Designing a minibinder against TerB

The binder covered a mostly helical face of the tellurite resistance protein TerB from Myxococcota, where hydrophobic side chains lay among acidic and basic ones. All structures and binding outcomes here were computed, not measured.

Target sequence: MDRRRSIHVMANNNDSGLRPQEVEVFARGLWYLATIDGEAEAREQALIREFLDEANSDLKWEEVTRGDFAPIEAATVLETTFLRRIFMKVAVALVHADGVYTDNERTAIGEFADVFGMSNADFGVIEQEGKRVGLATE

Starting binder, 91 residues in three helices: DEKEEIVERMLQALMLMLRLAARISRRPTPEELEILFRAFWSMKEDLLEEIRDSGILSPREFEEFEEYLRKRMIEMIREFEEEAERERRRR

Computed backbone of the complex, before any changes:
């Protein structure tokens, strides 16, 4: 197998693959969802902290938890369908982490789907997939 | 040059999500492992679809990338299973 044009350099790269702004909107978007029904649960906070750690982010928790985030901000930063879909899958998994998926949480995730320009069919598939991941990450 | 950077960034973002899932999935049952592996394959398909639709890679480059990614996914799943077995023995 010829590897000269392969992206083998990526296997040795320690970068997260996300720009700092992308890391920020991921973390803040997840926090927005985690707090939609009040205080974020410990598991939701832990997931967000683990994400920041894996991303090698120096983003301060105070910036993550600032209360001025709106879903449209994610759409202006996450420009690819891949990143938008990954965010949606992580978001659905996050809200299922405690085993309760509320109408407020579904509505909030739907706001992200709307600003991302996702069809109802695509949202439904992602919702089902993310539900399975959330149950597995207990 | 620029296309390689874009593909590399997307691949690293996928790998970040896989590493995150590995860190937070403590002591999964065999059923939970199967669910996680399906989710990993789904995310891989999302990446491949994005790269395919973008036209960044030639058809030959895409086939090479797809095979590379498949091998990496198998390696990550195997590592995941080994860690899960290690945790099971600690019980």
């Amino acid at each position: 197998m010829d590897r000269r044009r392969s992206i083998h350099v990526m296997a040795n790269n320690n970068d997260s693959g996300l720009r700092p702004q992308e890391v920020e909107v991921f973390a803040r978007g997840l926090w927005y969802l985690a707090t939609i029904d009040g205080e974020a649960e410990a598991r939701e906070q832990a997931l967000i902290r683990e994400f920041l750690d894996e991303a090698n982010s120096d983003l301060k928790w105070e910036e993550v938890t600032r209360g001025d985030f709106a879903p449209i901000e994610a759409a202006t930063v996450l420009e690819t369908t891949f990143l938008r879909r990954i965010f949606m899958k992580v978001a659905v998994a996050l809200v299922h982490a405690d085993g309760v998926y509320t109408d407020n949480e579904r509505t909030a995730i739907g706001e992200f789907a709307d600003v991302f320009g996702m069809s109802n069919a695509d949202f439904g598939v992602i919702e089902q997939e993310g539900k399975r991941v959330g149950l597995a990450t207990e | 040059d620029e296309k390689e950077e874009i593909v590399e960034r997307m691949l690293q973002a996928l790998m970040l999500m896989l590493r995150l899932a590995a860190r937070i999935s403590r002591r999964p049952t065999p059923e939970e492992l199967e669910i996680l592996f399906r989710a990993f394959w789904s995310m891989k398909e999302d990446l491949l679809e994005e790269i395919r639709d973008s036209g960044i890679l030639s058809p030959r480059e895409f086939e090479e990338f797809e095979e590379y990614l498949r091998k990496r996914m198998i390696e990550m799943i195997r590592e995941f299973e080994e860690e899960a077995e290690r945790e099971r023995r600690r019980r």

Step 1. R9A and M17L changed the first helix, where R9 had paired with target E22 despite nearby target R19, and M17 had rested against target F26 and I86. The substitutions were predicted to help binding and became the working design. L17 kept both partners, and in a shifted pose binder L20 reached target V90. Relieving repulsion from target R19 may have contributed.

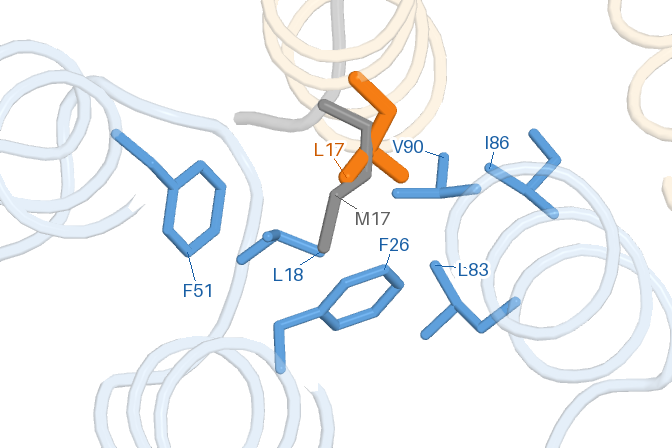
M17L near target F26, F51 and I86, with the old side chain gray, the new one orange and target residues blue. Throughout, dashed lines are the polar contacts of just the one model drawn; the text counts only contacts that most of the models share.

Step 2. S25I, I35R and A39H replaced residues that had grazed target R43, packed against target R132 and brushed target V133, respectively. This variant was predicted to bind better and was carried forward. H39 lay against target K89 and V133 and hydrogen-bonded to the K89 backbone, the likeliest gain, since I25 and R35 made only glancing contact.

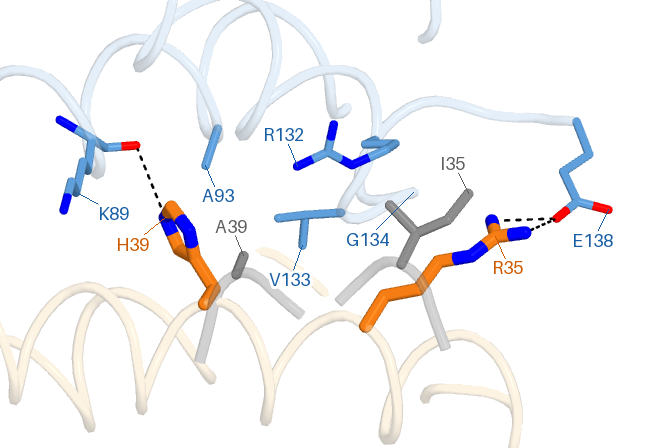
I35R and A39H near target K89, R132 and V133.

Step 3. L14V, M15I and S42E came next. L14 had touched target F82, M15 had no regular partner, and S42 had hydrogen-bonded to target K89 and E129. With these included, the binder was expected to fall far short of the working design. No reliable pose emerged. Glutamate may have been repelled by target E129, or the β-branched residues may have weakened the helix.

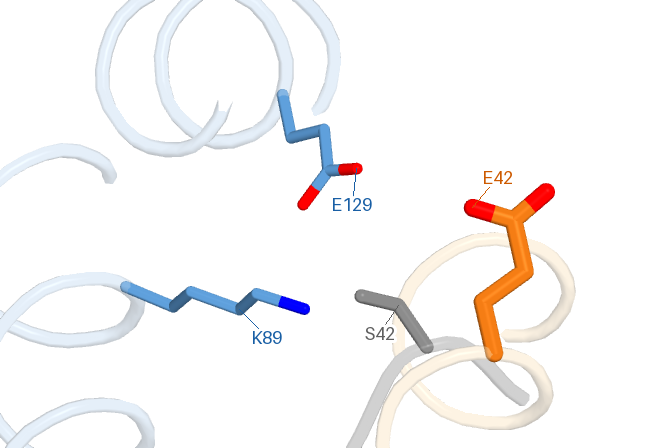
S42E beside target K89 and E129.

Step 4. L11F, R19E and D46Q altered a noncontacting leucine, an arginine paired with target E54, and an aspartate paired with target R85 and K89. The set seemed, in the prediction, strongly unfavorable to binding. The binder could not be placed with confidence, plausibly because charge complementarity was removed on both helices.

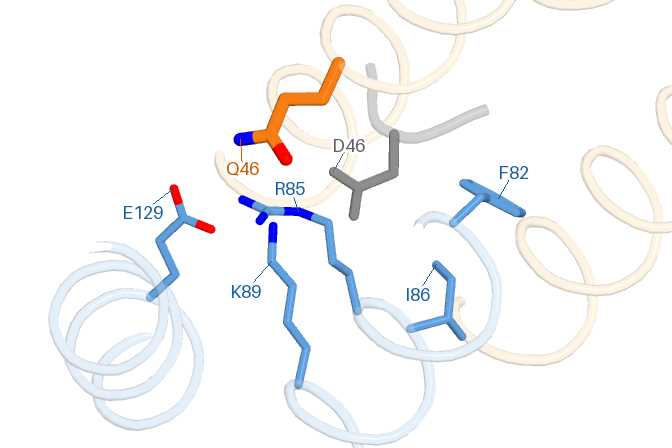
D46Q near target R85 and K89.

Step 5. L16E and E31V replaced a leucine nestled against target L18, F51, E54 and A55 and a glutamate without lasting contacts. Modelled binding moved sharply downward. E16 hydrogen-bonded to target S16 and G17 but gave up the hydrophobic packing, probably a poor trade so near acidic target E54.

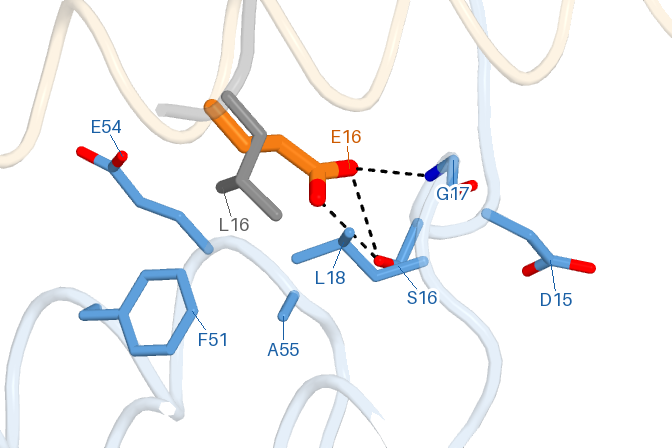
L16E among target S16, L18, F51 and E54.

Step 6. E4D and R35Y changed residues that had only skimmed the target, E4 at its R5 and S6, and R35 at its R132 and V133. The pair was predicted to hinder binding severely. No dependable pose remained, and such light contacts did not explain the loss.

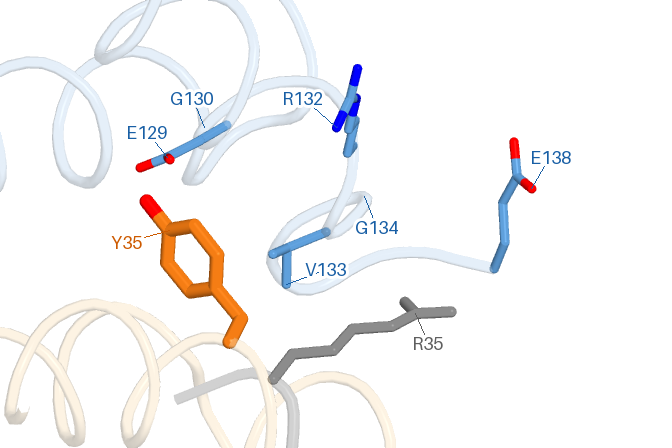
R35Y near target R132 and V133.

Step 7. M10V, Q12L and L16Q were combined. M10 had brushed target F82, Q12 had skirted the target's D15–G17 loop, and L16 had occupied the patch around target F51. The variant was expected to bind far worse. Its placement was uncertain, but as in step 5, a polar residue at position 16 was a likely culprit.

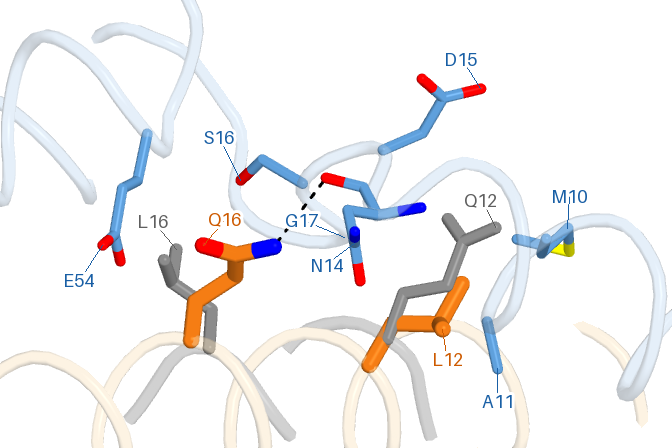
L16Q and Q12L near target D15, S16 and E54.

Step 8. A21V and E32G replaced residues with no consistent target contact. With both present, the binder was predicted to outbind the working design, and they were kept. The pose shifted and V21 met target V90, suggesting that the larger side chain extended the hydrophobic core. G32 gained no partner.

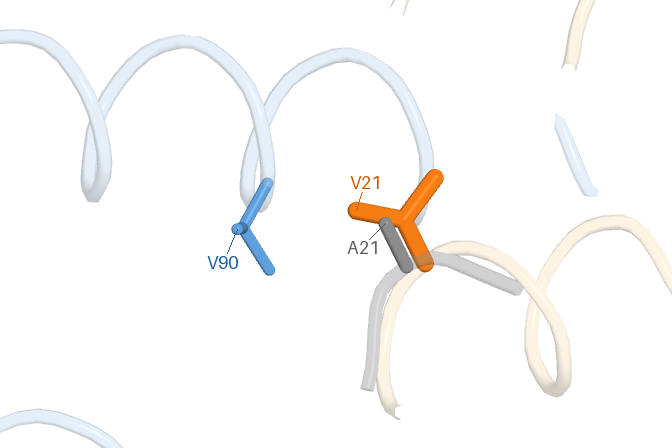
A21V beside target V90.

Step 9. Q12L, R23N and E31T followed. R23 had formed salt bridges with target E50 and E54, while Q12 and E31 had just grazed the surface. Computationally, the combination appeared very unfavorable to binding. The pose moved, none of the new residues held a contact, and binder L17 and V21 lost packing. Arginine's charge and reach were probably missed.

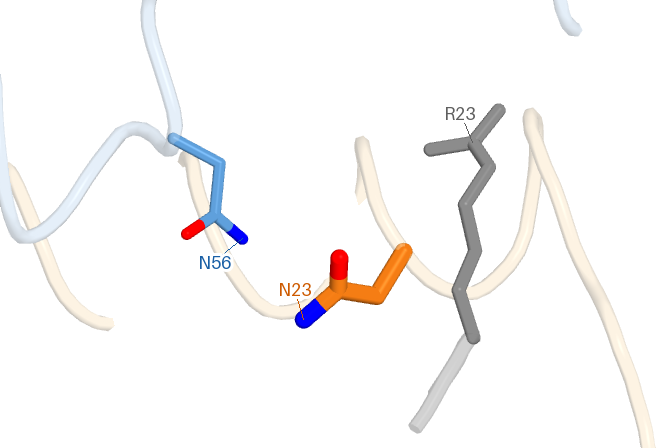
R23N near target N56, with the old binder laid onto the new pose.

Step 10. E8M, E34D and R38D were introduced. E8 had no persistent partner, E34 had brushed target V133, and R38 had faced the like charge of target R132. Per the model, binding moved upward, and this became the working design. D38 formed a salt bridge with target R132, and binder R35 settled against target L135 and A136. Turning repulsion into attraction was the likeliest cause.

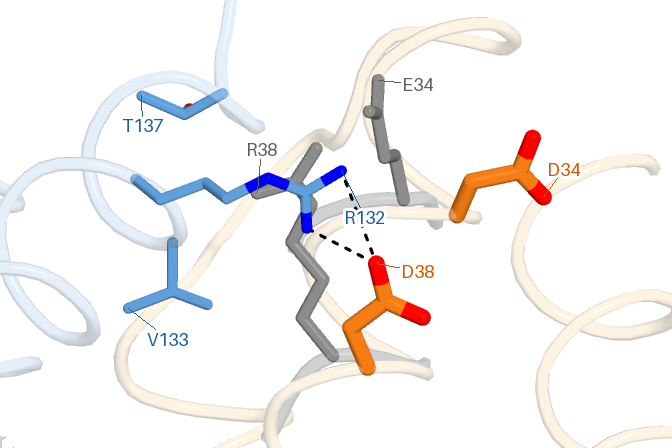
R38D and E34D near target R132 and V133.

Step 11. R23V and I25L replaced the arginine bridging target E50 and E54 and a loop isoleucine lying on target V133 and A136. They were predicted to hinder binding greatly. V23 packed against target L47 and E50, and L25 against target V133 and T137. As in step 9, the salt bridges vanished, and hydrophobic contact apparently could not replace them.

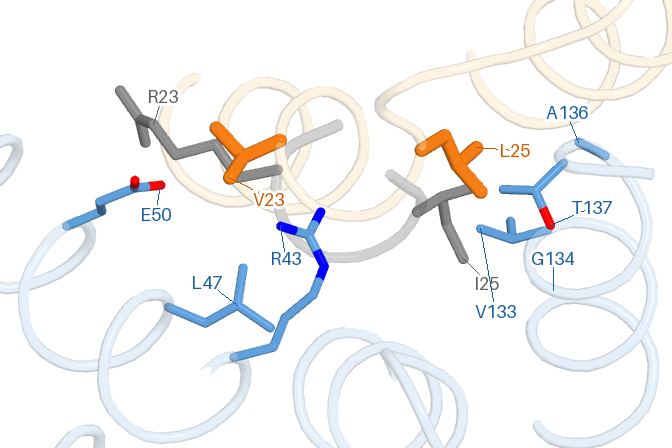
I25L and R23V near target L47, E50 and V133.

Step 12. Q12R, E85A and R89A changed the glutamine skirting target D15 and two third-helix residues without contacts. The variant was predicted to bind about equally and was not kept. R12 formed a salt bridge with target D15, perhaps too exposed to add much.

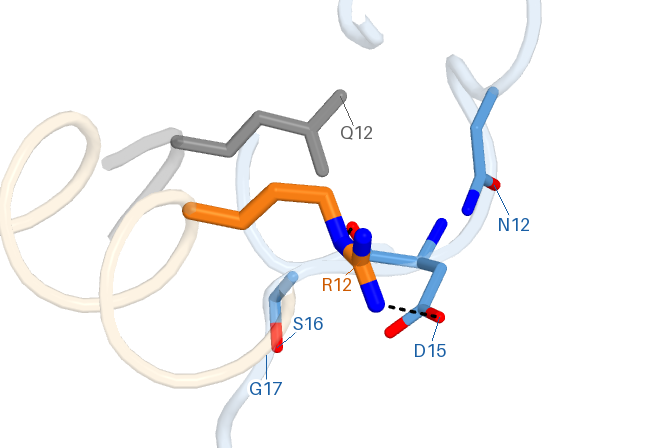
Q12R near target D15 and S16.

Step 13. Q12R was paired with P30D, at a proline that had no stable contact. With both included, the binder was expected to track the working design closely, and neither was adopted. R12 hydrogen-bonded to the backbone of target D15, while D30 found no partner.

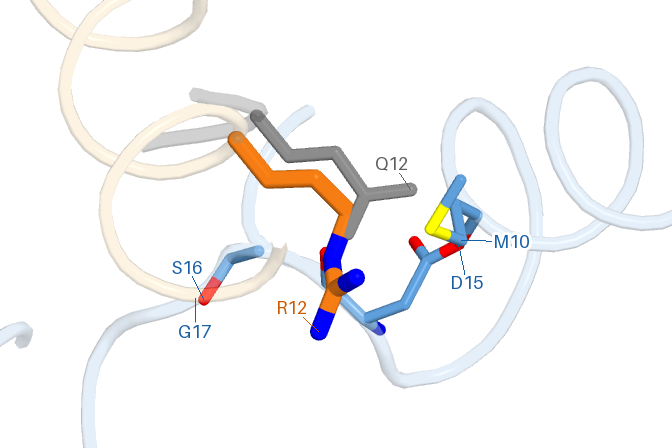
Q12R beside target D15, S16 and G17.

Step 14. Q12R was combined with I74E, at a third-helix isoleucine that had not engaged the target. The pair seemed inconsequential for predicted binding and was set aside. R12 again reached the target D15 backbone, and E74 stayed outside the interface.

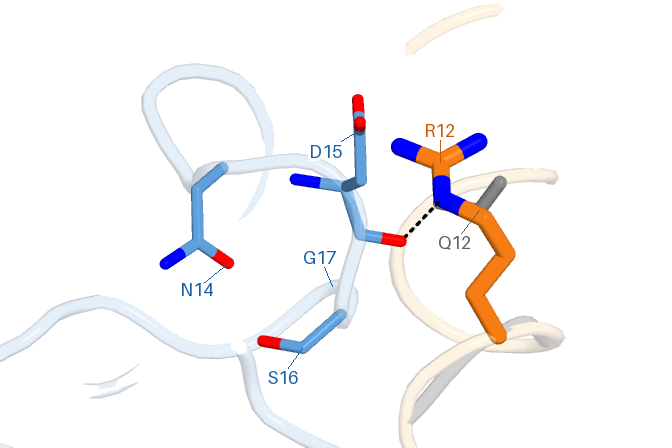
Q12R near target N14 and D15.

Step 15. R35P, L47F and S54P changed the second helix, where R35 had lain along target R132, L135 and A136, L47 against target F82, and S54 against target I7. Modelled binding moved downward. P35 and F47 still packed in roughly the same places, but P54 lost its contact. The prolines, which lack a backbone hydrogen-bond donor, may have distorted the helix.

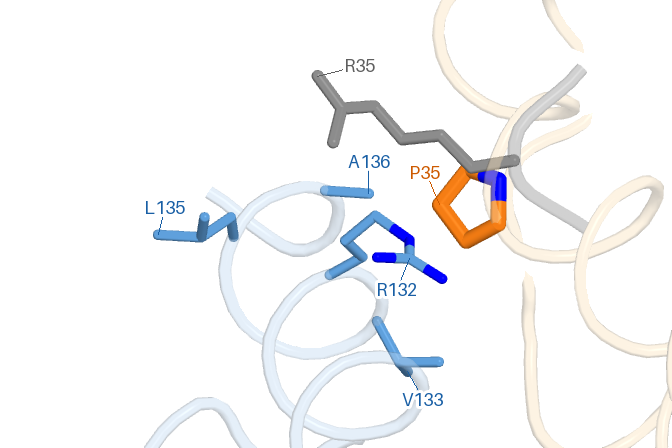
R35P near target R132, V133 and A136.

Step 16. Q12R came with L18M, at a binder leucine with no regular target contact. The substitutions were predicted to be binding-neutral and were not retained. R12 only brushed the target loop and M18 gained nothing, again suggesting that arginine's contacts there mattered little.

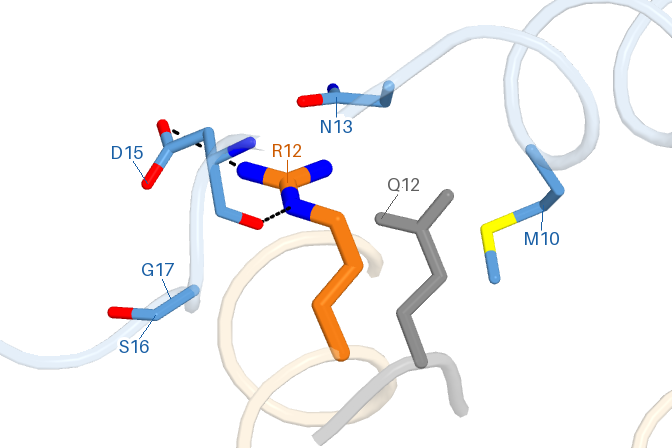
Q12R near target N13, D15 and S16.

Step 17. R35Y and H39D replaced the arginine lying along target R132 and the histidine bonded to the target K89 backbone. The variant was expected to bind far worse. Y35 lay against target K89 and E129, and D39 paired with target R85 and K89, while binder M10, L17 and V21 lost hydrophobic contacts. The new interactions seemed to come at the core's expense.

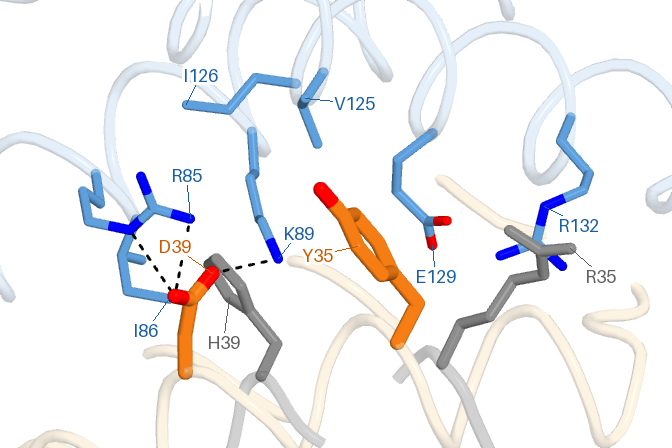
R35Y and H39D near target R85, K89 and E129, with the old binder laid onto the new pose.

The best design was that of step 10, carrying R9A, M17L, S25I, I35R, A39H, A21V, E32G, E8M, E34D and R38D. It had a confidently modelled interface and was predicted to bind far better than the start.

Final sequence: DEKEEIVMAMLQALMLLLRLVARIIRRPTPEGLDRLFDHFWSMKEDLLEEIRDSGILSPREFEEFEEYLRKRMIEMIREFEEEAERERRRR

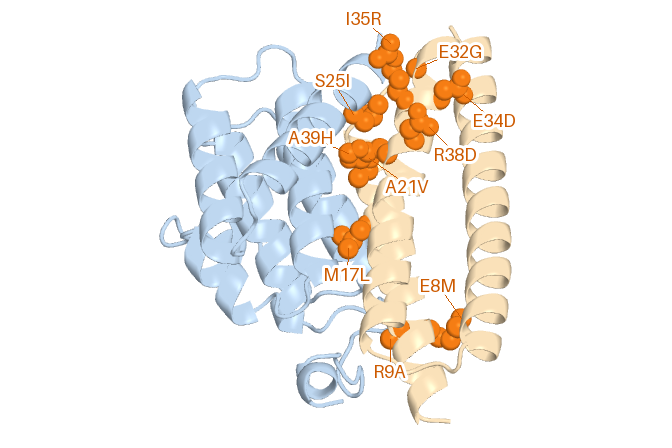
The final complex, with the target pale blue, the binder pale orange and side chains differing from the start as orange spheres.

Because substitutions came in groups, individual credit remained an inference. The predictions favored an aliphatic first-helix face, with binder L16, L17, L20 and V21 covering target L18, F26, F51, I86 and V90, and binder L14 and L47 on target F82. Around it they favored matched charges: binder R19 and R23 toward target E54 and E50, D46 toward target R85 and K89, and D38 toward target R132. Binder H39 and S42 suited hydrogen bonding at target K89, whereas arginine at position 12 offered no evident gain. They argued against polar residues at binder position 16, short neutral ones at 23, tyrosine at 35, added prolines in the second helix, and new polar contacts made at the cost of hydrophobic packing.